The binder covers a surface of a Bacillota hypoxanthine phosphoribosyltransferase where the face of a helix lies between two loop regions, one of which leads into a strand. The structures are predictions, and every binding outcome is computed from their interfaces rather than measured.

Target sequence: MNANAVGKIIFTAEEIQQKVAETGQIIDADYQGRELVVISVLKGSFYFLADLTRHLTIPLSIDFLSIKAFPDETNKTGVVKFVKDLDLSITGKHVLLVEDVVGTGLTLAYICQHLEAAKPASLKICSLLDNPSERLLTINIDYCCFLMPDQFVVGYGLDYQEKYRNLPYIAAYKREK

Starting minibinder, 70 residues: SKYTEKQKKKIARILEITIENGPHDFLIFILKQIFGFSDEEAKKLAKKAFANDKGAEETFNYLLELLKEL

Modelled complex:
Amino acid sequence: MNANAVGKIIFTAEEIQQKVAETGQIIDADYQGRELVVISVLKGSFYFLADLTRHLTIPLSIDFLSIKAFPDETNKTGVVKFVKDLDLSITGKHVLLVEDVVGTGLTLAYICQHLEAAKPASLKICSLLDNPSERLLTINIDYCCFLMPDQFVVGYGLDYQEKYRNLPYIAAYKREK
Amino acid sequence: SKYTEKQKKKIARILEITIENGPHDFLIFILKQIFGFSDEEAKKLAKKAFANDKGAEETFNYLLELLKEL
């Protein structure tokens, strides 16, 4: 991987941790007196989920989804592959879906449709990053840490070709071609 | 129009990838959400798109024509 392709830091580690703490405190206050199921879509949001939930004092459970938006299987009659679907029942539960980036809104809205079929008591969205310049579908994001410029970024769970997820900051990345 | 030319190009690319690779119910979702098809109509189109290469091509070309009108 070309190390020179990691460019300007957009959000420092300190800025991220401060905003995640603030966002967690807001969520904690909003859900006082209730239990929360926090769901994250692997892999991009796992650092964000881990840090965010450490600021929640309310009773909570954590679960994960892994979704393959473009399966490479030849079976075209198949299901959207939730490579991993939920282990927990969310029926009648208060649910917070945690995402790394919301761009077009298509994947997020699709996941929300899947979760709503189980009839949770509530479903809200928390996003680390929002890029509204990419929006194709109007969606409501209930908690948002940062708005990002229209550029490709890596770090804090975000990757290029499975690299750079472990950077403690978010930086611009110059993709080849 | 509901979408800019840049957005239409992005929708067209998403359609192409989804018709080529699946998944079936993600195409149904796109058809309902972007194109406004009913559930029944979207399921019928997706069934055609994934039946064979001819169905995939015909469905893609049809959706591209509809996209011009959005």
């Amino acid at each position: 991987m070309n190390a020179n392709a990691v460019g300007k830091i957009i959000f420092t580690a300190e800025e991220i941790q401060q905003k995640v703490a603030e966002t967690g405190q807001i969520i904690d206050a909003d859900y006082q007196g209730r239990e929360l199921v926090v769901i994250s879509v692997l892999k991009g949001s796992f650092y964000f989920l881990a840090d965010l939930t450490r600021h929640l004092t309310i009773p909570l459970s954590i679960d994960f989804l892994s979704i393959k938006a473009f399966p490479d299987e030849t079976n075209k009659t198949g299901v959207v592959k939730f490579v991993k679907d939920l282990d927990l029942s969310i029926t009648g539960k208060h649910v917070l879906l945690v995402e790394d980036v919301v761009g077009t809104g298509l994947t997020l809205a699709y996941i929300c449709q899947h979760l709503e079929a189980a009839k949770p008591a509530s479903l809200k969205i928390c996003s680390l990053l929002d890029n509204p310049s990419e929006r194709l579908l109007t969606i409501n994001i209930d908690y948002c840490c940062f708005l990002m410029p229209d550029q490709f970024v890596v770090g804090y769970g975000l990757d290029y070709q499975e690299k750079y997820r472990n950077l403690p900051y978010i930086a611009a990345y110059k993709r080849e071609k | 129009s509901k979408y800019t030319e840049k957005q239409k190009k992005k929708i067209a690319r998403i359609l192409e990838i989804t018709i080529e690779n699946g998944p079936h119910d993600f195409l149904i979702f796109i058809l309902k959400q972007i194109f406004g098809f009913s559930d029944e109509e979207a399921k019928k189109l997706a069934k055609k798109a994934f039946a064979n290469d001819k169905g995939a091509e015909e469905t893609f070309n049809y959706l591209l024509e509809l996209l011009k009108e959005l």

From the binder's first helix, Q7 and I11 meet target L136, I14 meets target L106, and N21 reaches target F70. The second helix lays F26 and F29 against the target helix around Y110. Below, residues belong to the binder unless assigned to the target, and each design is made from the incumbent, the best so far.

## Design 1: positions 20, 29 and 34

E20→W + F29→V + I34→L alters a glutamate with no stable partner, a ring lying on target A109, Y110 and Q113, and an isoleucine against target L106 and L137. Predicted affinity is about the same, so the starting design stays. V29 keeps target A109 and Y110, while L34 trades target L137 for L136. Y3 and K6 lose contacts, but these nonpolar replacements appear tolerable together.

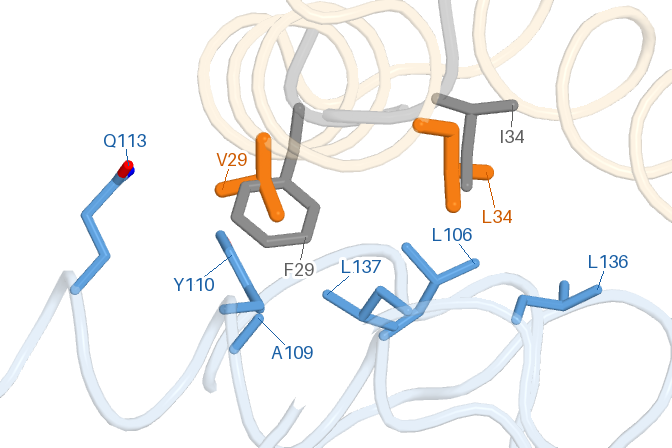
F29→V and I34→L near target L106, Y110 and L136, with old side chains gray, new ones orange and target residues blue. The close-ups each come from a single predicted structure, whose polar contacts are dashed; a bond that most other predictions lack is treated as absent in the text.

## Design 2: positions 10, 29 and 33

K10→R + F29→W + Q33→N replaces a lysine salt-bridged to target E134, the ring on the target helix, and a glutamine on target L137. Computed binding goes down. R10 only grazes the target and N33 has no lasting contact, losses that may outweigh a new hydrogen bond from W29 to target Q113.

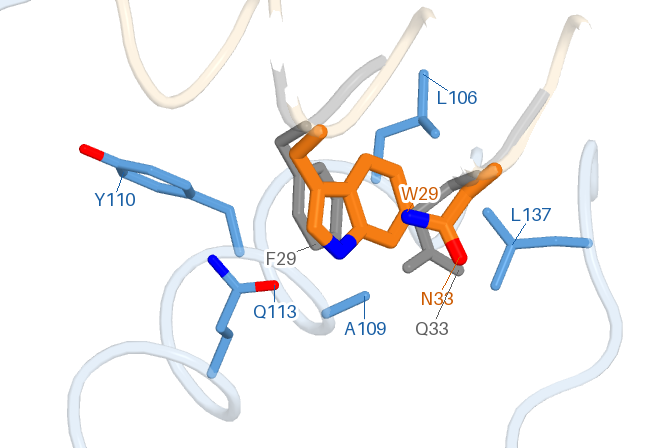
F29→W and Q33→N beside target A109, Q113 and L137.

## Design 3: positions 20, 21 and 26

In E20→N + N21→I + F26→I, the contacts at stake are N21 on target F70 and F26 on target V80 and Y110. Predicted affinity is lower. Position 20 remains free, I21 disengages, and I26 retains only target Y110. A branched side chain may span this site less well than a ring, although the loss at 21 could also matter.

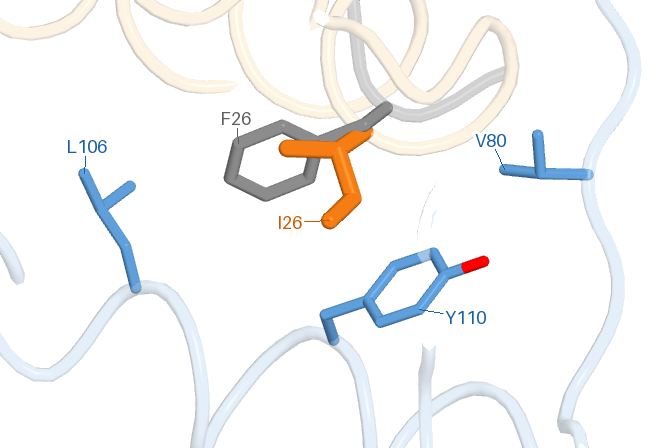
F26→I with target V80, L106 and Y110.

## Design 4: position 17

I17→V trims a first-helix residue that just brushes target F70. Computed binding is essentially unchanged, and the change is not kept. V17 has no stable contact, the binder shifts, and D25 loses its hydrogen bond to target Y110, which suggests that this bond is dispensable.

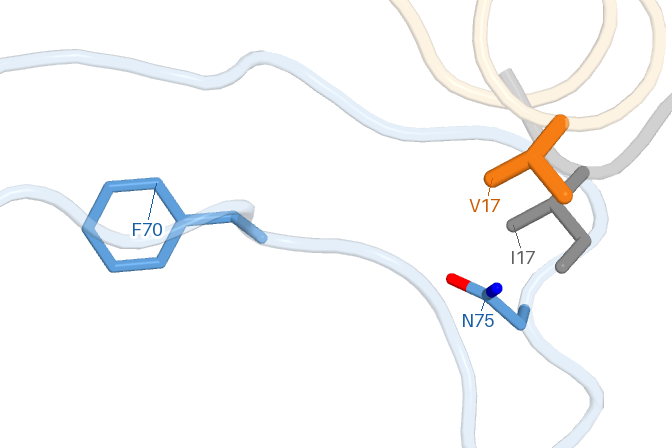
I17→V near target F70 and N75.

## Design 5: positions 11, 26 and 29

I11→F + F26→L + F29→W changes the isoleucine on target L136 and both rings that meet target Y110. Predicted affinity is far lower. The binder can no longer be placed reliably, so no contacts are available to explain the loss or divide it among the changes.

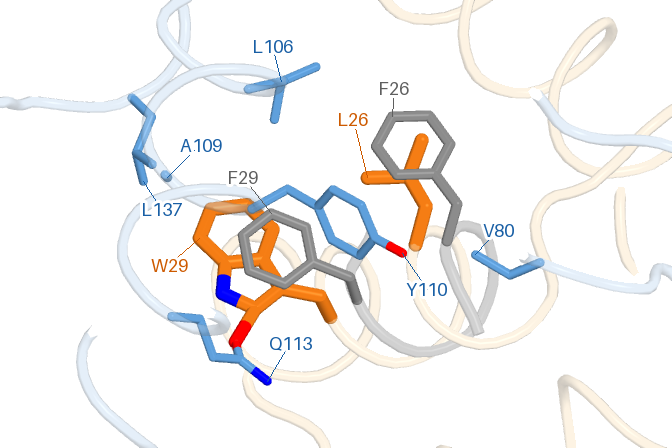
F26→L and F29→W with target V80, A109 and Y110.

## Design 6: positions 7, 26 and 29

Q7→L + F26→A + F29→W alters the same rings and a glutamine that hydrogen-bonds to the backbone of target R135. Computed binding drops sharply, again leaving the binder's position uncertain. Leucine cannot make that bond and alanine offers little packing surface, so either may contribute. W29 appears in three losing designs, but never alone.

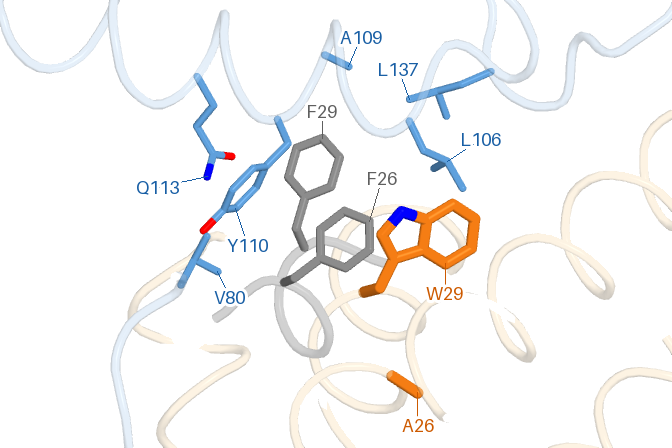
F26→A and F29→W, laid onto the earlier design's pose, near target V80 and Y110.

## Design 7: position 23

P23→A replaces a proline that rests on target V80 from the loop between the first two helices. Predicted affinity is higher, and this design becomes the incumbent. A23 lies against target K81, R13 forms a salt bridge with target D72, and K10 reaches target L136, although Y3, K6 and D25 lose contacts. Removing proline's backbone constraint probably lets the loop and first helix settle differently against the target.

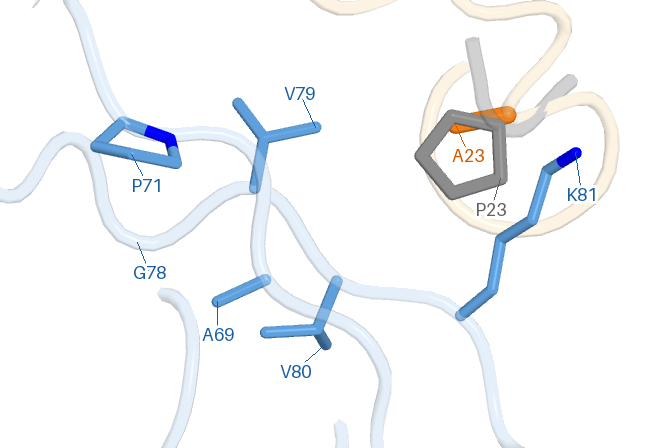
P23→A beside target V79, V80 and K81.

## Design 8: position 21

N21→D puts a charge on the residue touching target F70. Computed binding goes down. D21 still touches target F70 and adds V80, but R13, I14 and I17 lose packing on the target loop carrying D72 and V79. A carboxylate is costly to shield from water beside nonpolar groups, and accommodating it may displace the helix.

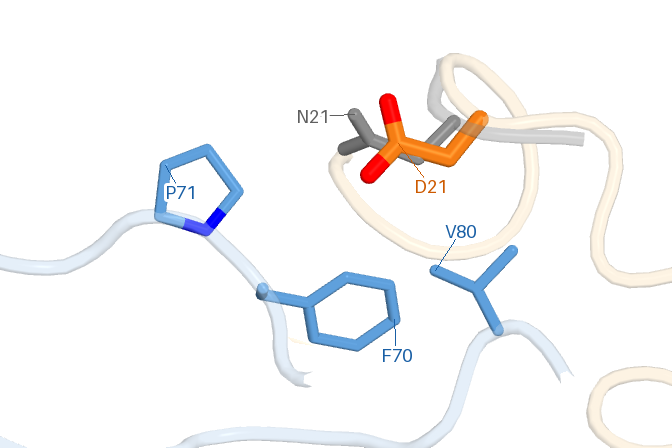
N21→D with target F70, P71 and V80.

## Design 9: positions 7, 29 and 34

Q7→N + F29→P + I34→F changes the glutamine bonded to target R135, the ring on the target helix, and an isoleucine now only skimming target L106 and L136. The result is a much lower predicted affinity. The shorter N7 loses the hydrogen bond, and P29 touches only target Q113 and may distort the second helix. F34 packs against target L106, L136 and L137, apparently without compensating.

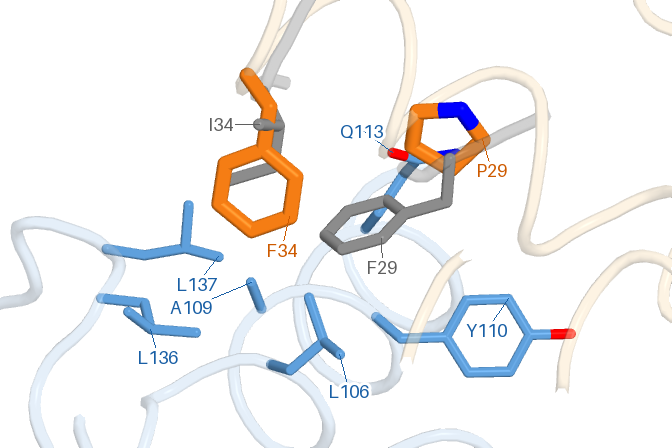
F29→P and I34→F near target L106, Q113, L136 and L137.

## Design 10: positions 4, 31 and 33

T4→N + L31→A + Q33→A alters two residues without stable target contacts and a glutamine that lightly touches target Q113 and L137. Computed binding goes up, and all three changes join A23 in the incumbent. A33 sits against target L137, Y3 returns to target L136 with a hydrogen bond to its backbone, and F29 exchanges target Q113 for L106. A small, helix-favoring alanine at 33 may allow a closer approach, but no single change can be credited.

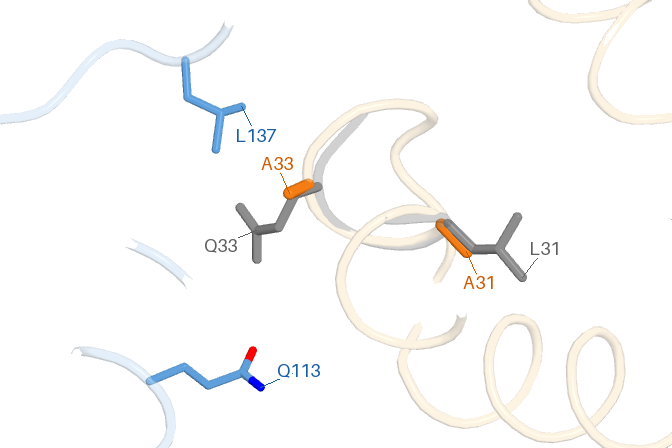
Q33→A and L31→A with target Q113 and L137.

## Design 11: position 14

I14→L moves the branch point of a side chain spanning target V79 and L106. Predicted affinity is lower. L14 keeps only target V79, and I30 also loses target L106. Since the two isomers are similarly hydrophobic, shape is the likely cause.

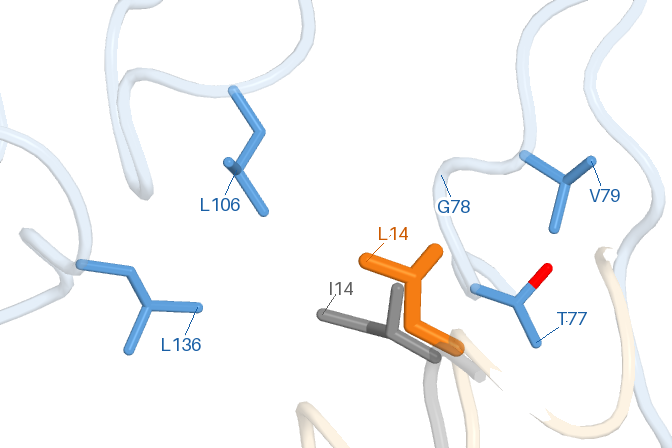
I14→L near target V79 and L106.

## Design 12: position 29

F29→E substitutes an acid for the ring covering target L106, A109 and Y110. Computed binding falls. E29 retains target A109 and Y110, but neither it nor I30 packs against target L106, and N21 and G22 lose their backbone hydrogen bonds to target K81. Charge probably suits this largely nonpolar face poorly, with effects reaching the binder's loop.

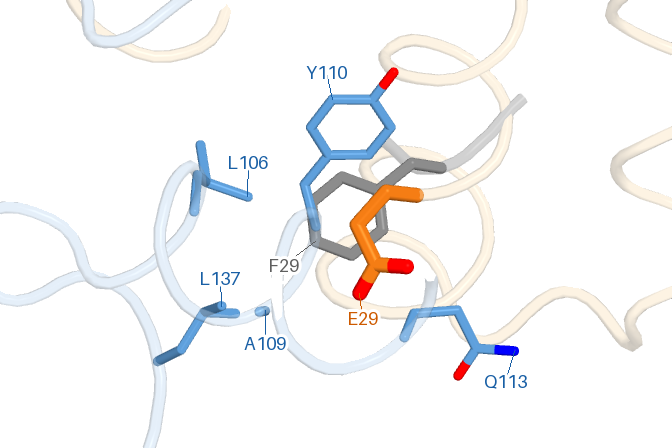
F29→E against target L106, A109 and Y110.

## Design 13: position 17

I17→W enlarges a residue that now contacts target F70, D72 and V79. Predicted affinity hardly moves, and the incumbent stands. W17 keeps the first two partners and F26 gains target F70, while R13, I14 and N21 each give up a contact. The gains and losses may roughly cancel.

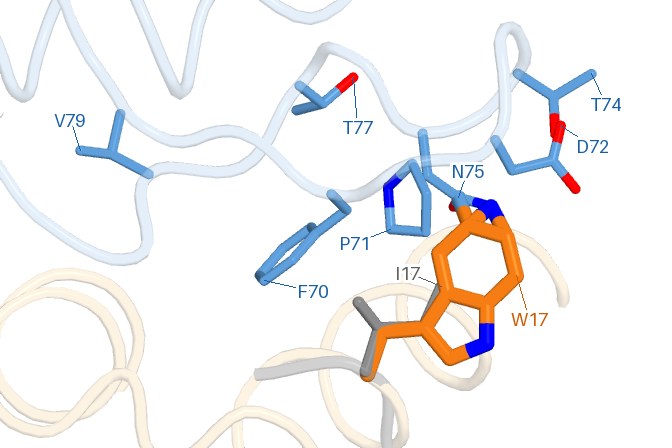
I17→W beside target F70, D72 and V79.

## Design 14: position 23

A23→Y places a large ring where alanine meets target K81. This lowers predicted affinity. Y23 touches both target V80 and K81, but R13 and I17 part from target D72, breaking the salt bridge. Alanine thus outperforms both proline and tyrosine, perhaps because a small residue with an unconstrained backbone lets the first helix reach that acid.

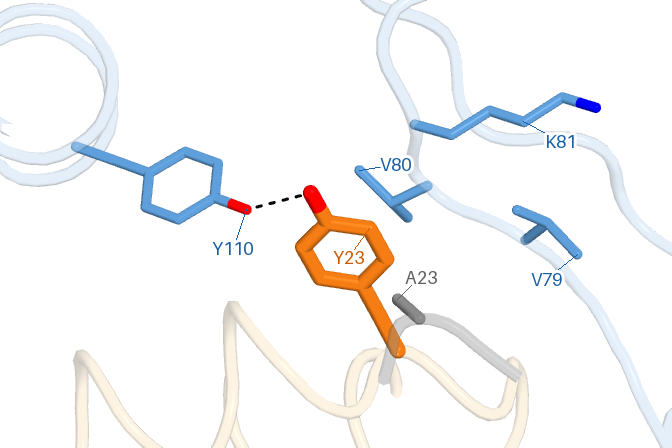
A23→Y with target V80, K81 and Y110.

## Design 15: position 11

I11→K exchanges the isoleucine on target L136 for a long, charged side chain. Computed binding goes down steeply. K11 still touches that leucine and K10 gains a hydrogen bond to the backbone of target E134, but Y3 loses both its packing and its bond to target L136. I11 likely supports a nonpolar cluster that holds Y3 in place.

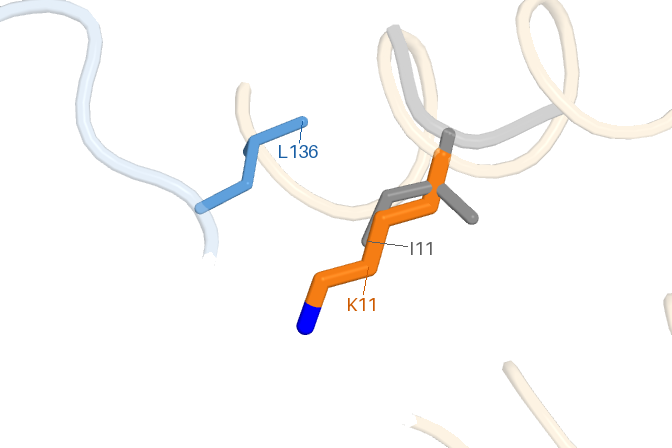
I11→K next to target L136.

## Design 16: positions 13, 22 and 26

R13→S + G22→Y + F26→D replaces the arginine paired with target D72, the glycine whose backbone bonds to target K81, and the ring on target G78, V79, V80 and Y110. Predicted affinity is far lower. S13 and Y22 make no lasting contacts, and I14 loses its packing. D26 hydrogen-bonds to the backbone of target V80 but leaves target Y110. The new contacts probably cannot offset disrupting three sites at once.

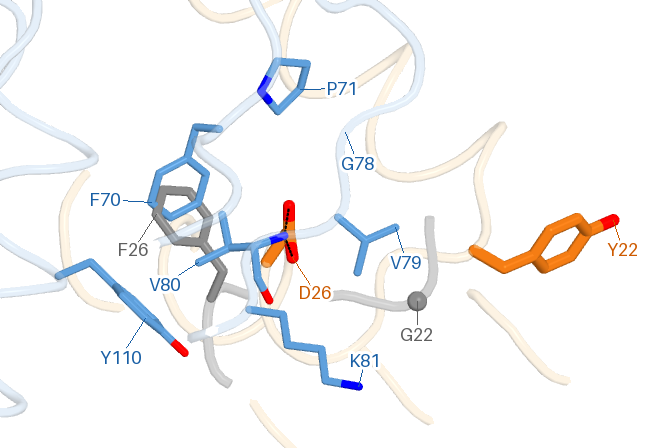
F26→D and G22→Y near target F70, V80, K81 and Y110.

## The resulting interface

Design 10 is the best overall, carrying T4→N + P23→A + L31→A + Q33→A. Its predicted affinity is far higher than that of the starting design, and its interface is modelled with confidence.

Final sequence: SKYNEKQKKKIARILEITIENGAHDFLIFIAKAIFGFSDEEAKKLAKKAFANDKGAEETFNYLLELLKEL

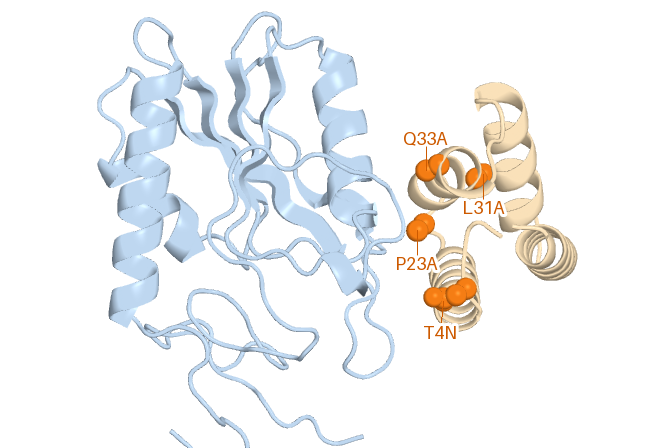
The final complex, with the target pale blue, the binder pale orange and side chains that differ from the start as orange spheres.

The predictions favor a closely fitted nonpolar center: I11 on target L136, I14 across target V79 and L106, and a hydrophobic residue at 29 on the target helix, with I30 and I34 also covering target L106. F26 links target V80 and Y110, and every design replacing it fares worse, though always alongside other changes.

Around this center, the favored model has Y3 and Q7 bonding to the backbone of target L136 and R135, R13 pairing with target D72, and N21 and G22 making backbone bonds to target K81. Alanine is preferred at 23 and compatible with 33, while 17 accepts smaller or larger hydrophobic side chains. The predictions argue against lysine at 11, acids at 21 or 29, leucine at 14, and proline or a bulky ring at 23.